A binder for this site on a BlaI/MecI/CopY family transcriptional regulator faces a mixed chemical problem: leucine, isoleucine and phenylalanine side chains spread over several helices and loops, bordered by lysines and an acidic loop. Every structure and binding outcome here comes from computation, with nothing measured.

Target sequence: MRDNKFSLTPNEQEIMELLWSENQPLSRSQIIELSTERSWKSSSIHILLNQLLKKEAIKVDGFVKTGKNYGRTFSASITKGDYEAMQLKKSFGTFSLKSADLGDFVASLFQDEEIDDETLNRLEAILEAKKRSKKK

Starting design, a 67-residue minibinder with two helices: SPPSEEASEEEREMALLLMIIRAIRSRIEAALRRARGRADAARRRRLRRQLRFVERMIRDLIEVMAD

Here is the predicted structure of the unmutated complex.
Amino acid sequence: MRDNKFSLTPNEQEIMELLWSENQPLSRSQIIELSTERSWKSSSIHILLNQLLKKEAIKVDGFVKTGKNYGRTFSASITKGDYEAMQLKKSFGTFSLKSADLGDFVASLFQDEEIDDETLNRLEAILEAKKRSKKK
Amino acid sequence: SPPSEEASEEEREMALLLMIIRAIRSRIEAALRRARGRADAARRRRLRRQLRFVERMIRDLIEVMAD
Repeated sequence: MRDNKFSLTPNEQEIMELLWSENQPLSRSQIIELSTERSWKSSSIHILLNQLLKKEAIKVDGFVKTGKNYGRTFSASITKGDYEAMQLKKSFGTFSLKSADLGDFVASLFQDEEIDDETLNRLEAILEAKKRSKKK
Repeated sequence: SPPSEEASEEEREMALLLMIIRAIRSRIEAALRRARGRADAARRRRLRRQLRFVERMIRDLIEVMAD
């Protein structure tokens, strides 16, 4: 049983976004090179990767040549959708869902089906209702 | 009943809604990454339209939550 109630720091999020978008294992050097607008210093990469490993957000997936030696490669252990579903599950017990439509959308996050336009239109209607309620 | 407690609950529901919309965006993005073939051109167009729609909803919700 996995109890993965973790949150990513902003710097950790940047690395995870790269791994999710590249969809392939990357070495430490590749992560630095591909993170062209990163907010973290390259000297912090070891700490960030170790934190992500401890959180089980990434795994070592192999090795690649780095000069004379081989360096570890890393891949995401969870998808971005799985991470966001985990954050929803973490928050679920502290929220009161006042609309059956929100319940339906939460349930849809655990399916592997693409979302149709009707569902998105219903979501927009919920948002517009919340905007009107906020203005009162 | 305390007025701040009701406002806090509304804010919590908006935060949950934002998390839901972001998860939907992630599913659309994942579907786009999978739709790479020549036969997927119409599917990519639909998914990109959906992505723009969802991204607009995220911006709107963040603005509302910021007061």

Each variant is compared with the parent, the best design so far, and its mutations are carried forward only if it improves on that parent.

E9R/L61R is predicted to bind worse than the starting design. On helix 1, binder Glu9 forms a salt bridge with target Lys98, whereas Arg9 finds no stable partner. On helix 2, Arg61 still meets target Leu127 but brings a charge to a nonpolar contact. Either mutation could be responsible.

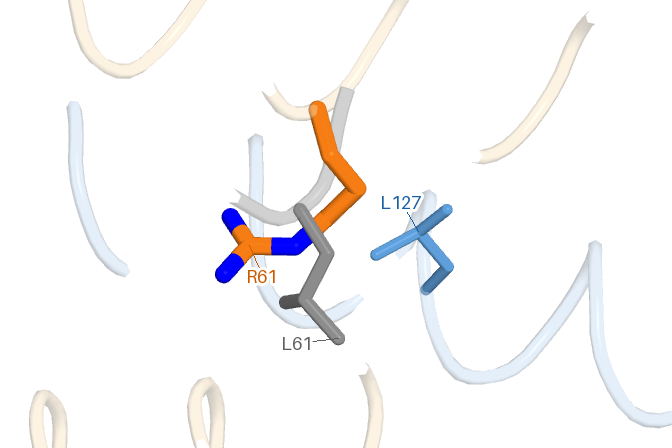
L61R beside target Leu127, with the old side chain in gray, the new one in orange and target residues in blue. Here and below, any dashes link polar atoms that lie close in one sampled model; the discussion ignores those that don't recur across predictions.

L16F/A23V/A30D/V64L improves the modelled interface and becomes the parent. On helix 1, Leu16 rests against target Phe95, while Phe16 also reaches Leu88, Ser91, Phe92, Leu97 and Val106. Val23 adds contact with target Ala85 and Leu88, and Asp30 hydrogen-bonds to target Thr79 and the Gly81 backbone, where alanine had no lasting contact. On helix 2, Leu64 extends to target Lys130. Fuller nonpolar packing and new hydrogen bonds are both plausible contributors, but their effects cannot be separated.

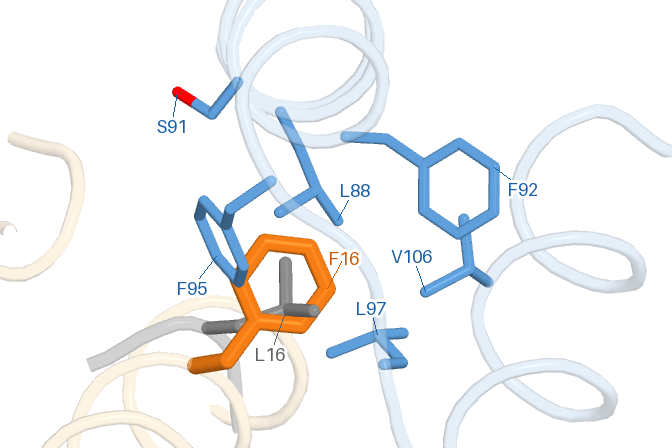
L16F among target Leu88, Ser91, Phe92, Phe95, Leu97 and Val106.

D67Q leaves predicted binding about the same. The binder's C-terminal residue only grazes target Lys134, with or without its charge.

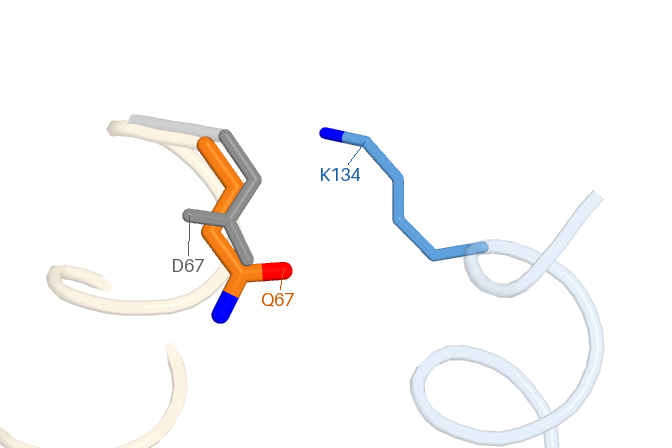
D67Q near target Lys134.

E10K/F16S/I24V/D67W gives a predicted loss. Ser16 keeps target Phe95 and hydrogen-bonds to the Ser96 backbone, but leaves the rest of the hydrophobic pocket. Val24 retains target Ile115 while losing Leu109 and Leu123. Binder positions 10 and 67 are marginal before and after, so reduced nonpolar contact is the likelier cause.

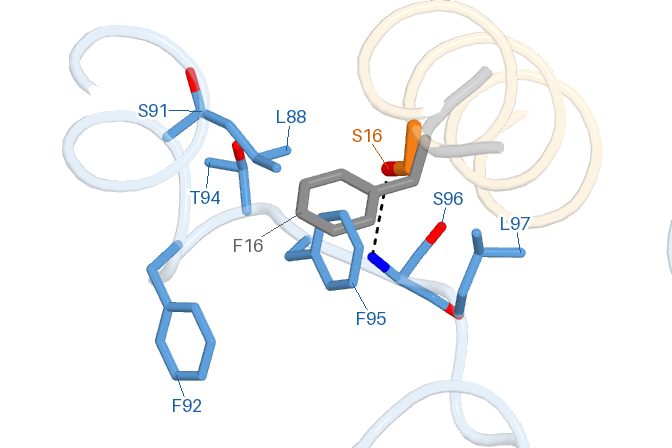
F16S with target Leu88, Phe92, Phe95, Ser96 and Leu97.

With E10Y/F16M/R49N/L64Q, predicted binding is weaker. Tyr10 gains contact with target Lys134, but Met16 covers less of the pocket than the phenyl ring does. Asn49 gives up the salt bridge to target Asp117, and Gln64 loses target Lys130 and Lys134. The cost may be spread over both helices.

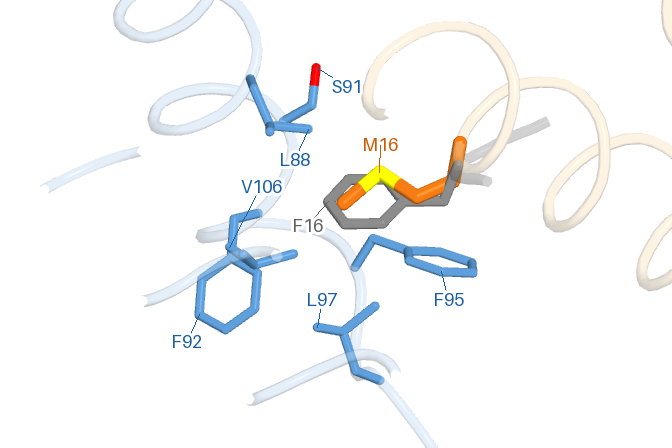
F16M with target Leu88, Phe92, Phe95, Leu97 and Val106.

E9W makes no clear difference to predicted binding. The indole lies along target Ser96, Leu97 and Lys98, where glutamate meets only the lysine. Covering more of this loop apparently offers little.

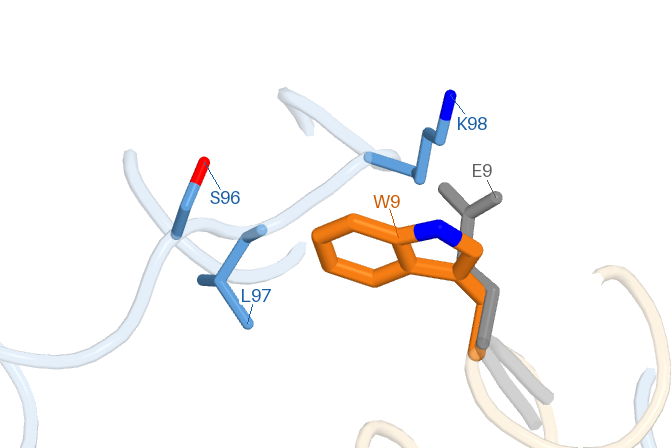
E9W beside target Ser96, Leu97 and Lys98.

E9V/L17Y is predicted to bind worse. Val9 loses target Lys98, while Tyr17 sits against target Leu102, Ile126 and Lys130, replacing the light contacts of leucine. A bulky ring with a hydroxyl may fit poorly in this largely aliphatic patch, but the contacts alone do not settle the cause.

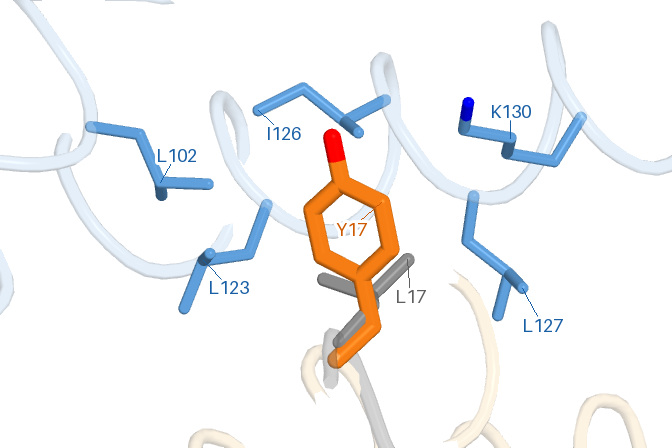
L17Y among target Leu102, Leu123, Ile126, Leu127 and Lys130.

Q50W, on helix 2, is predicted to bind about as well as the parent. Tryptophan spreads over target Ile115, Asp116, Asp117 and Leu120, but drops glutamine's hydrogen bond to the Ile115 backbone. Binder Arg43 and Arg46 also lose their salt bridges to target Glu114, so gains and losses may cancel.

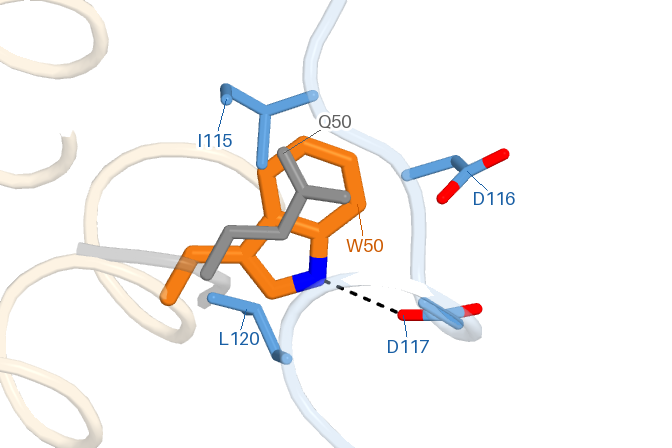
Q50W with target Ile115, Asp116, Asp117 and Leu120.

S26A brings a predicted gain and is carried forward. Binder Ser26 hydrogen-bonds to target Glu84, whereas Ala26 simply nestles against Lys80 and Glu84. Salt bridges appear from binder Arg27 to target Asp112 and from binder Glu29 to target Lys80. Alanine favors a helix and has no hydroxyl to desolvate, which may outweigh the lost bond.

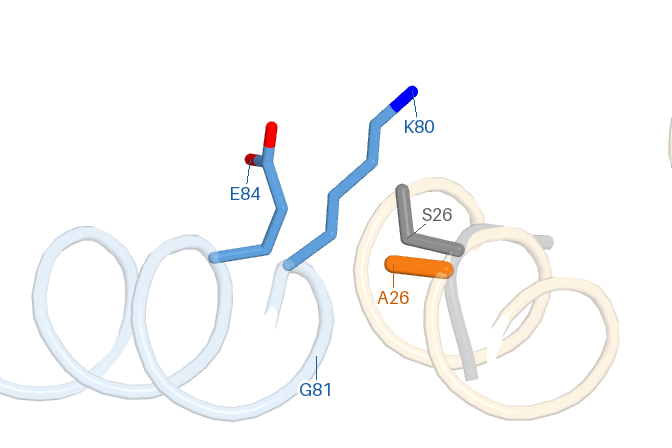
S26A beside target Lys80, Gly81 and Glu84.

E9Q/Q50R produces no appreciable predicted change from this new parent. Gln9 gives up the salt bridge to target Lys98. Arg50 pairs with target Glu114 and Asp117, but binder Arg46 loses its own bridge to Glu114, suggesting that ion pairs are mostly redistributed.

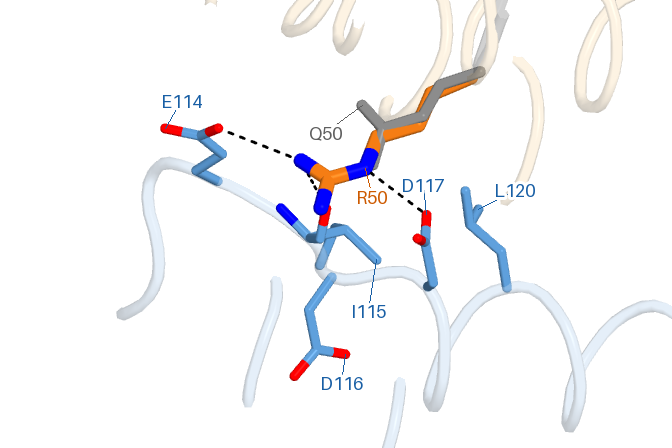
Q50R with target Glu114, Ile115, Asp116, Asp117 and Leu120.

E9Q alone is also neutral in the prediction. The bridge to target Lys98 disappears, and one forms between binder Glu10 and target Lys130. The charge at binder position 9 therefore seems dispensable.

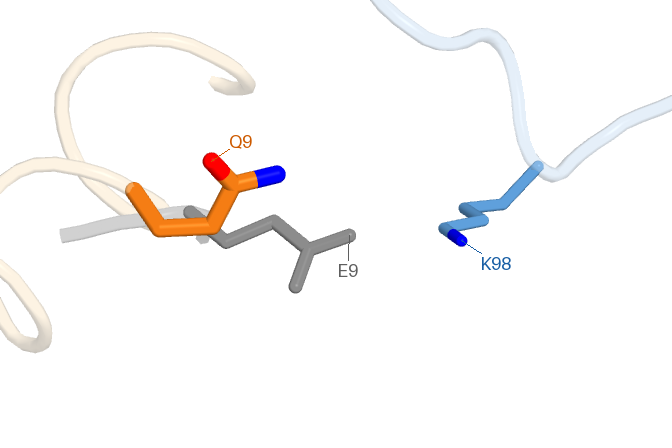
E9Q near target Lys98.

With R27Y, the modelled interface deteriorates. Arg27, on helix 1, forms salt bridges with target Asp82 and Asp112 and hydrogen-bonds to the Leu109 backbone. Tyrosine keeps only the contact with target Gly81. This isolated mutation suggests that a long, flexible, cationic hydrogen-bond donor suits the acidic surroundings better than a ring.

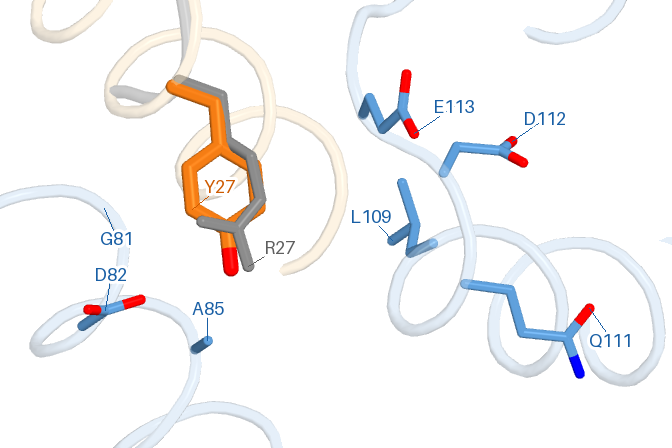
R27Y among target Gly81, Asp82, Leu109 and Asp112.

Q50R alone leaves predicted binding level. Arginine preserves the hydrogen bond to the backbone of target Ile115 and adds salt bridges to Glu114 and Asp117. With other binder arginines already facing these acids, a further positive charge may add little.

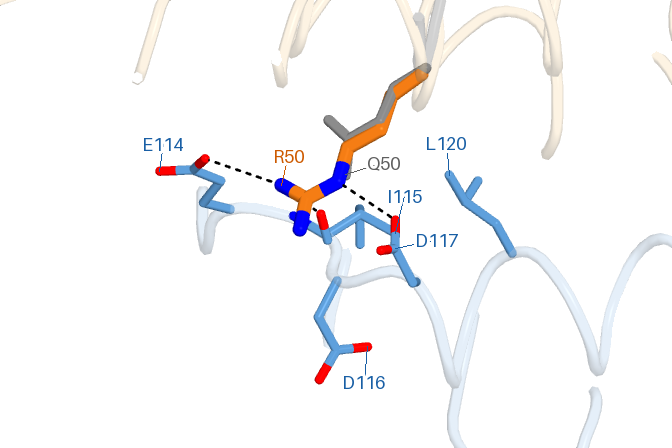
Q50R beside target Glu114, Ile115, Asp117 and Leu120.

R33A yields neither a predicted gain nor a loss. Binder Arg33 lies against target Trp20 and hydrogen-bonds to its backbone, while Ala33 engages target Asn23 instead. New hydrogen bonds from binder Asp30 and Arg36 to the target backbone may compensate.

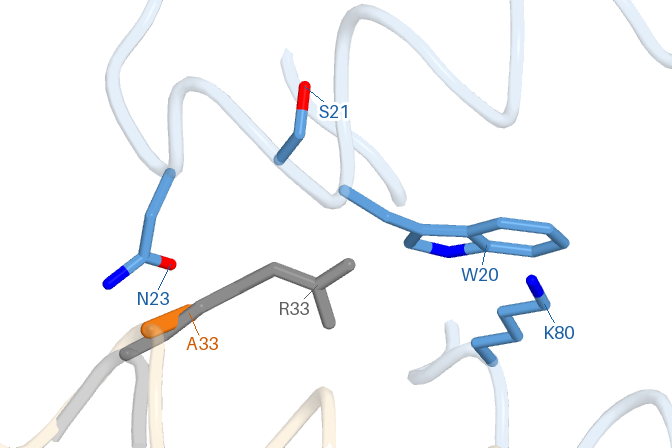
R33A with target Trp20, Ser21, Asn23 and Lys80.

F16I/I24V/D30E/Q50R is predicted to bind far worse. Ile16 loses target Phe92, Leu97 and Val106, and Val24 loses target Phe105 and Leu109. The longer Glu30 no longer hydrogen-bonds to target Thr79 or Gly81, and binder Val23, Ala26 and Arg27 also shed contacts. Since Q50R is neutral alone, the large loss probably reflects loosening at several points along helix 1.

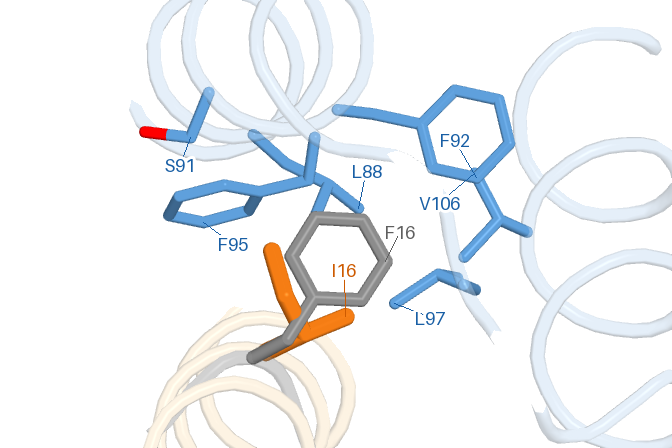
F16I among target Leu88, Phe92, Phe95, Leu97 and Val106.

After F53L, predicted binding is essentially unchanged. Leucine keeps target Glu124 but loses Leu120, which binder Ile24 now reaches. An aromatic ring seems unnecessary at this point on helix 2.

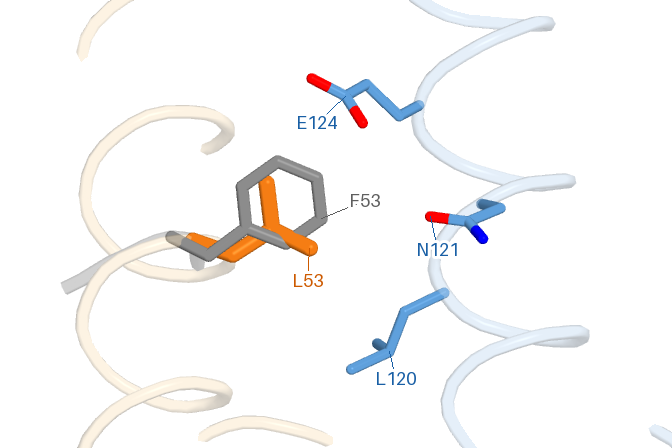
F53L beside target Leu120, Asn121 and Glu124.

E11Q/F16I is predicted to bind much like the parent. Gln11 only brushes target Lys134. Ile16 holds target Ser91, Phe95 and Leu97 but not the remainder of the pocket, while binder Leu17 gains target Leu102. A smaller hydrophobic residue is thus tolerated here, which argues against blaming F16I alone for the earlier large loss.

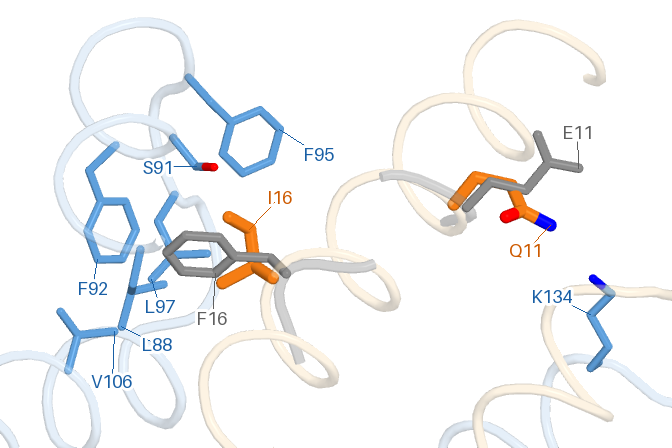
E11Q/F16I with target Leu88, Ser91, Phe95, Leu97 and Lys134.

I20T/I24V makes predicted binding stronger and becomes the parent. In the middle of helix 1, Thr20 keeps target Leu88, Phe105 and Val106 and trades Leu109 for Leu102. Val24 keeps the same partners as isoleucine. Binder Glu13 gains target Leu97 and Lys98, although binder Arg27 loses its bridge to target Asp82. The smaller β-branched pair may let the helix settle differently, but the contacts do not clearly explain the gain. I24V also appears in losing variants and is never tested alone.

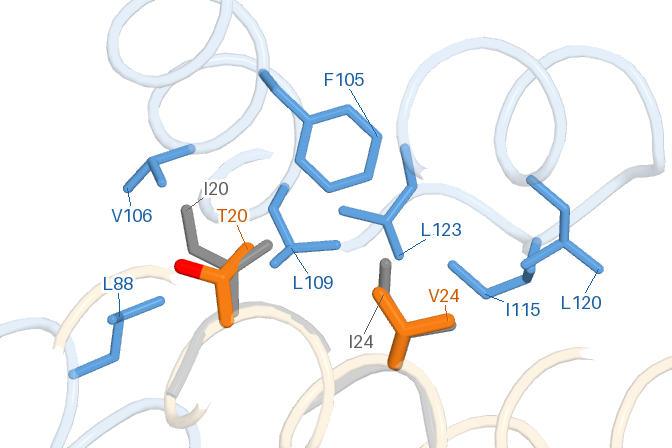
I20T/I24V among target Leu88, Phe105, Val106, Leu109, Ile115 and Leu123.

F16I/R27W/D30E/R33A results in a predicted loss. Ile16 touches only target Ser91 and Leu97, Trp27 lacks arginine's hydrogen bond to the backbone of target Leu109, and Ala33 lets go of target Trp20. Glu30 keeps the hydrogen bonds of aspartate this time. The earlier R27Y result makes binder position 27 a likely contributor, perhaps compounded by the emptier pocket.

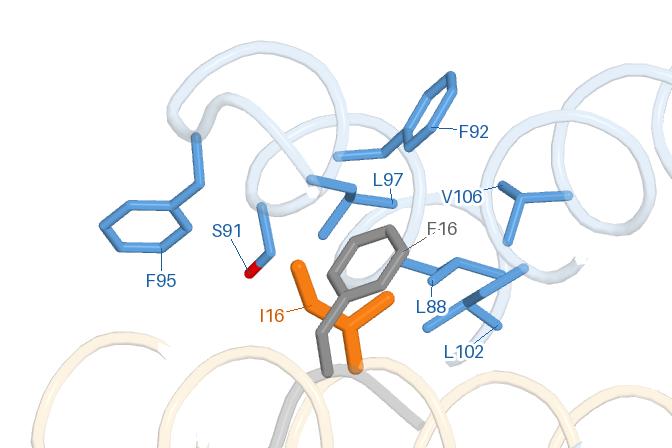
F16I with target Leu88, Ser91, Phe92, Phe95, Leu97 and Leu102.

The best design overall carries L16F/I20T/A23V/I24V/S26A/A30D/V64L. It is predicted to bind far better than the start, and its interface is modelled with confidence.

Final sequence: SPPSEEASEEEREMAFLLMTIRVVRARIEDALRRARGRADAARRRRLRRQLRFVERMIRDLIELMAD

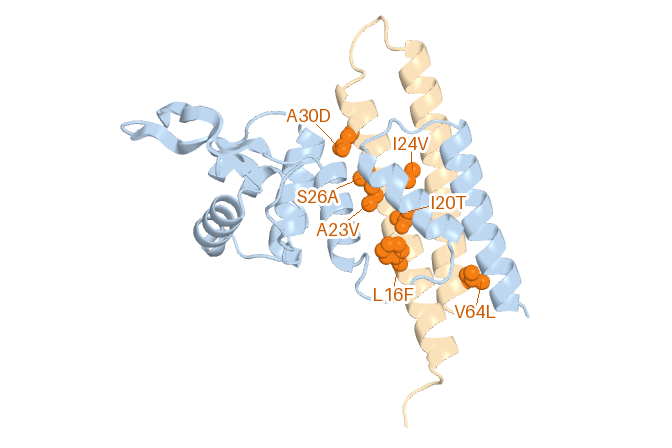
The final complex, with the target in pale blue, the binder in pale orange and side chains that differ from the start as orange spheres.

The predictions favor a binder whose first helix lays a mostly nonpolar face across target Leu88, Phe95, Phe105, Val106 and Leu109. Phenylalanine at binder position 16 gives the broadest pocket coverage, although isoleucine is tolerated in one setting. Compact side chains follow it: Thr20, Val23, Val24 and Ala26, of which only the alanine has its benefit isolated. At the polar end of that helix, the favored residues are Arg27, donating a hydrogen bond to the target backbone beside the acidic loop, and Asp30, bonding to target Thr79 and Gly81.

On helix 2, the best model has hydrophobic residues at positions 53, 54, 57, 61 and 64 along the target helix from Leu120 to Lys134, with binder Arg49 paired to target Asp117. The single mutations tried at binder positions 9, 33, 50, 53 and 67 change little, even when they add contacts. The predictions disfavor an aromatic residue in place of Arg27 and, most strongly, losing contacts at positions 16, 24 and 30 together. Serine or methionine at 16, tyrosine at 17, arginine or valine at 9, and polar replacements at 61 or 64 also warrant caution, though each is seen only alongside other mutations.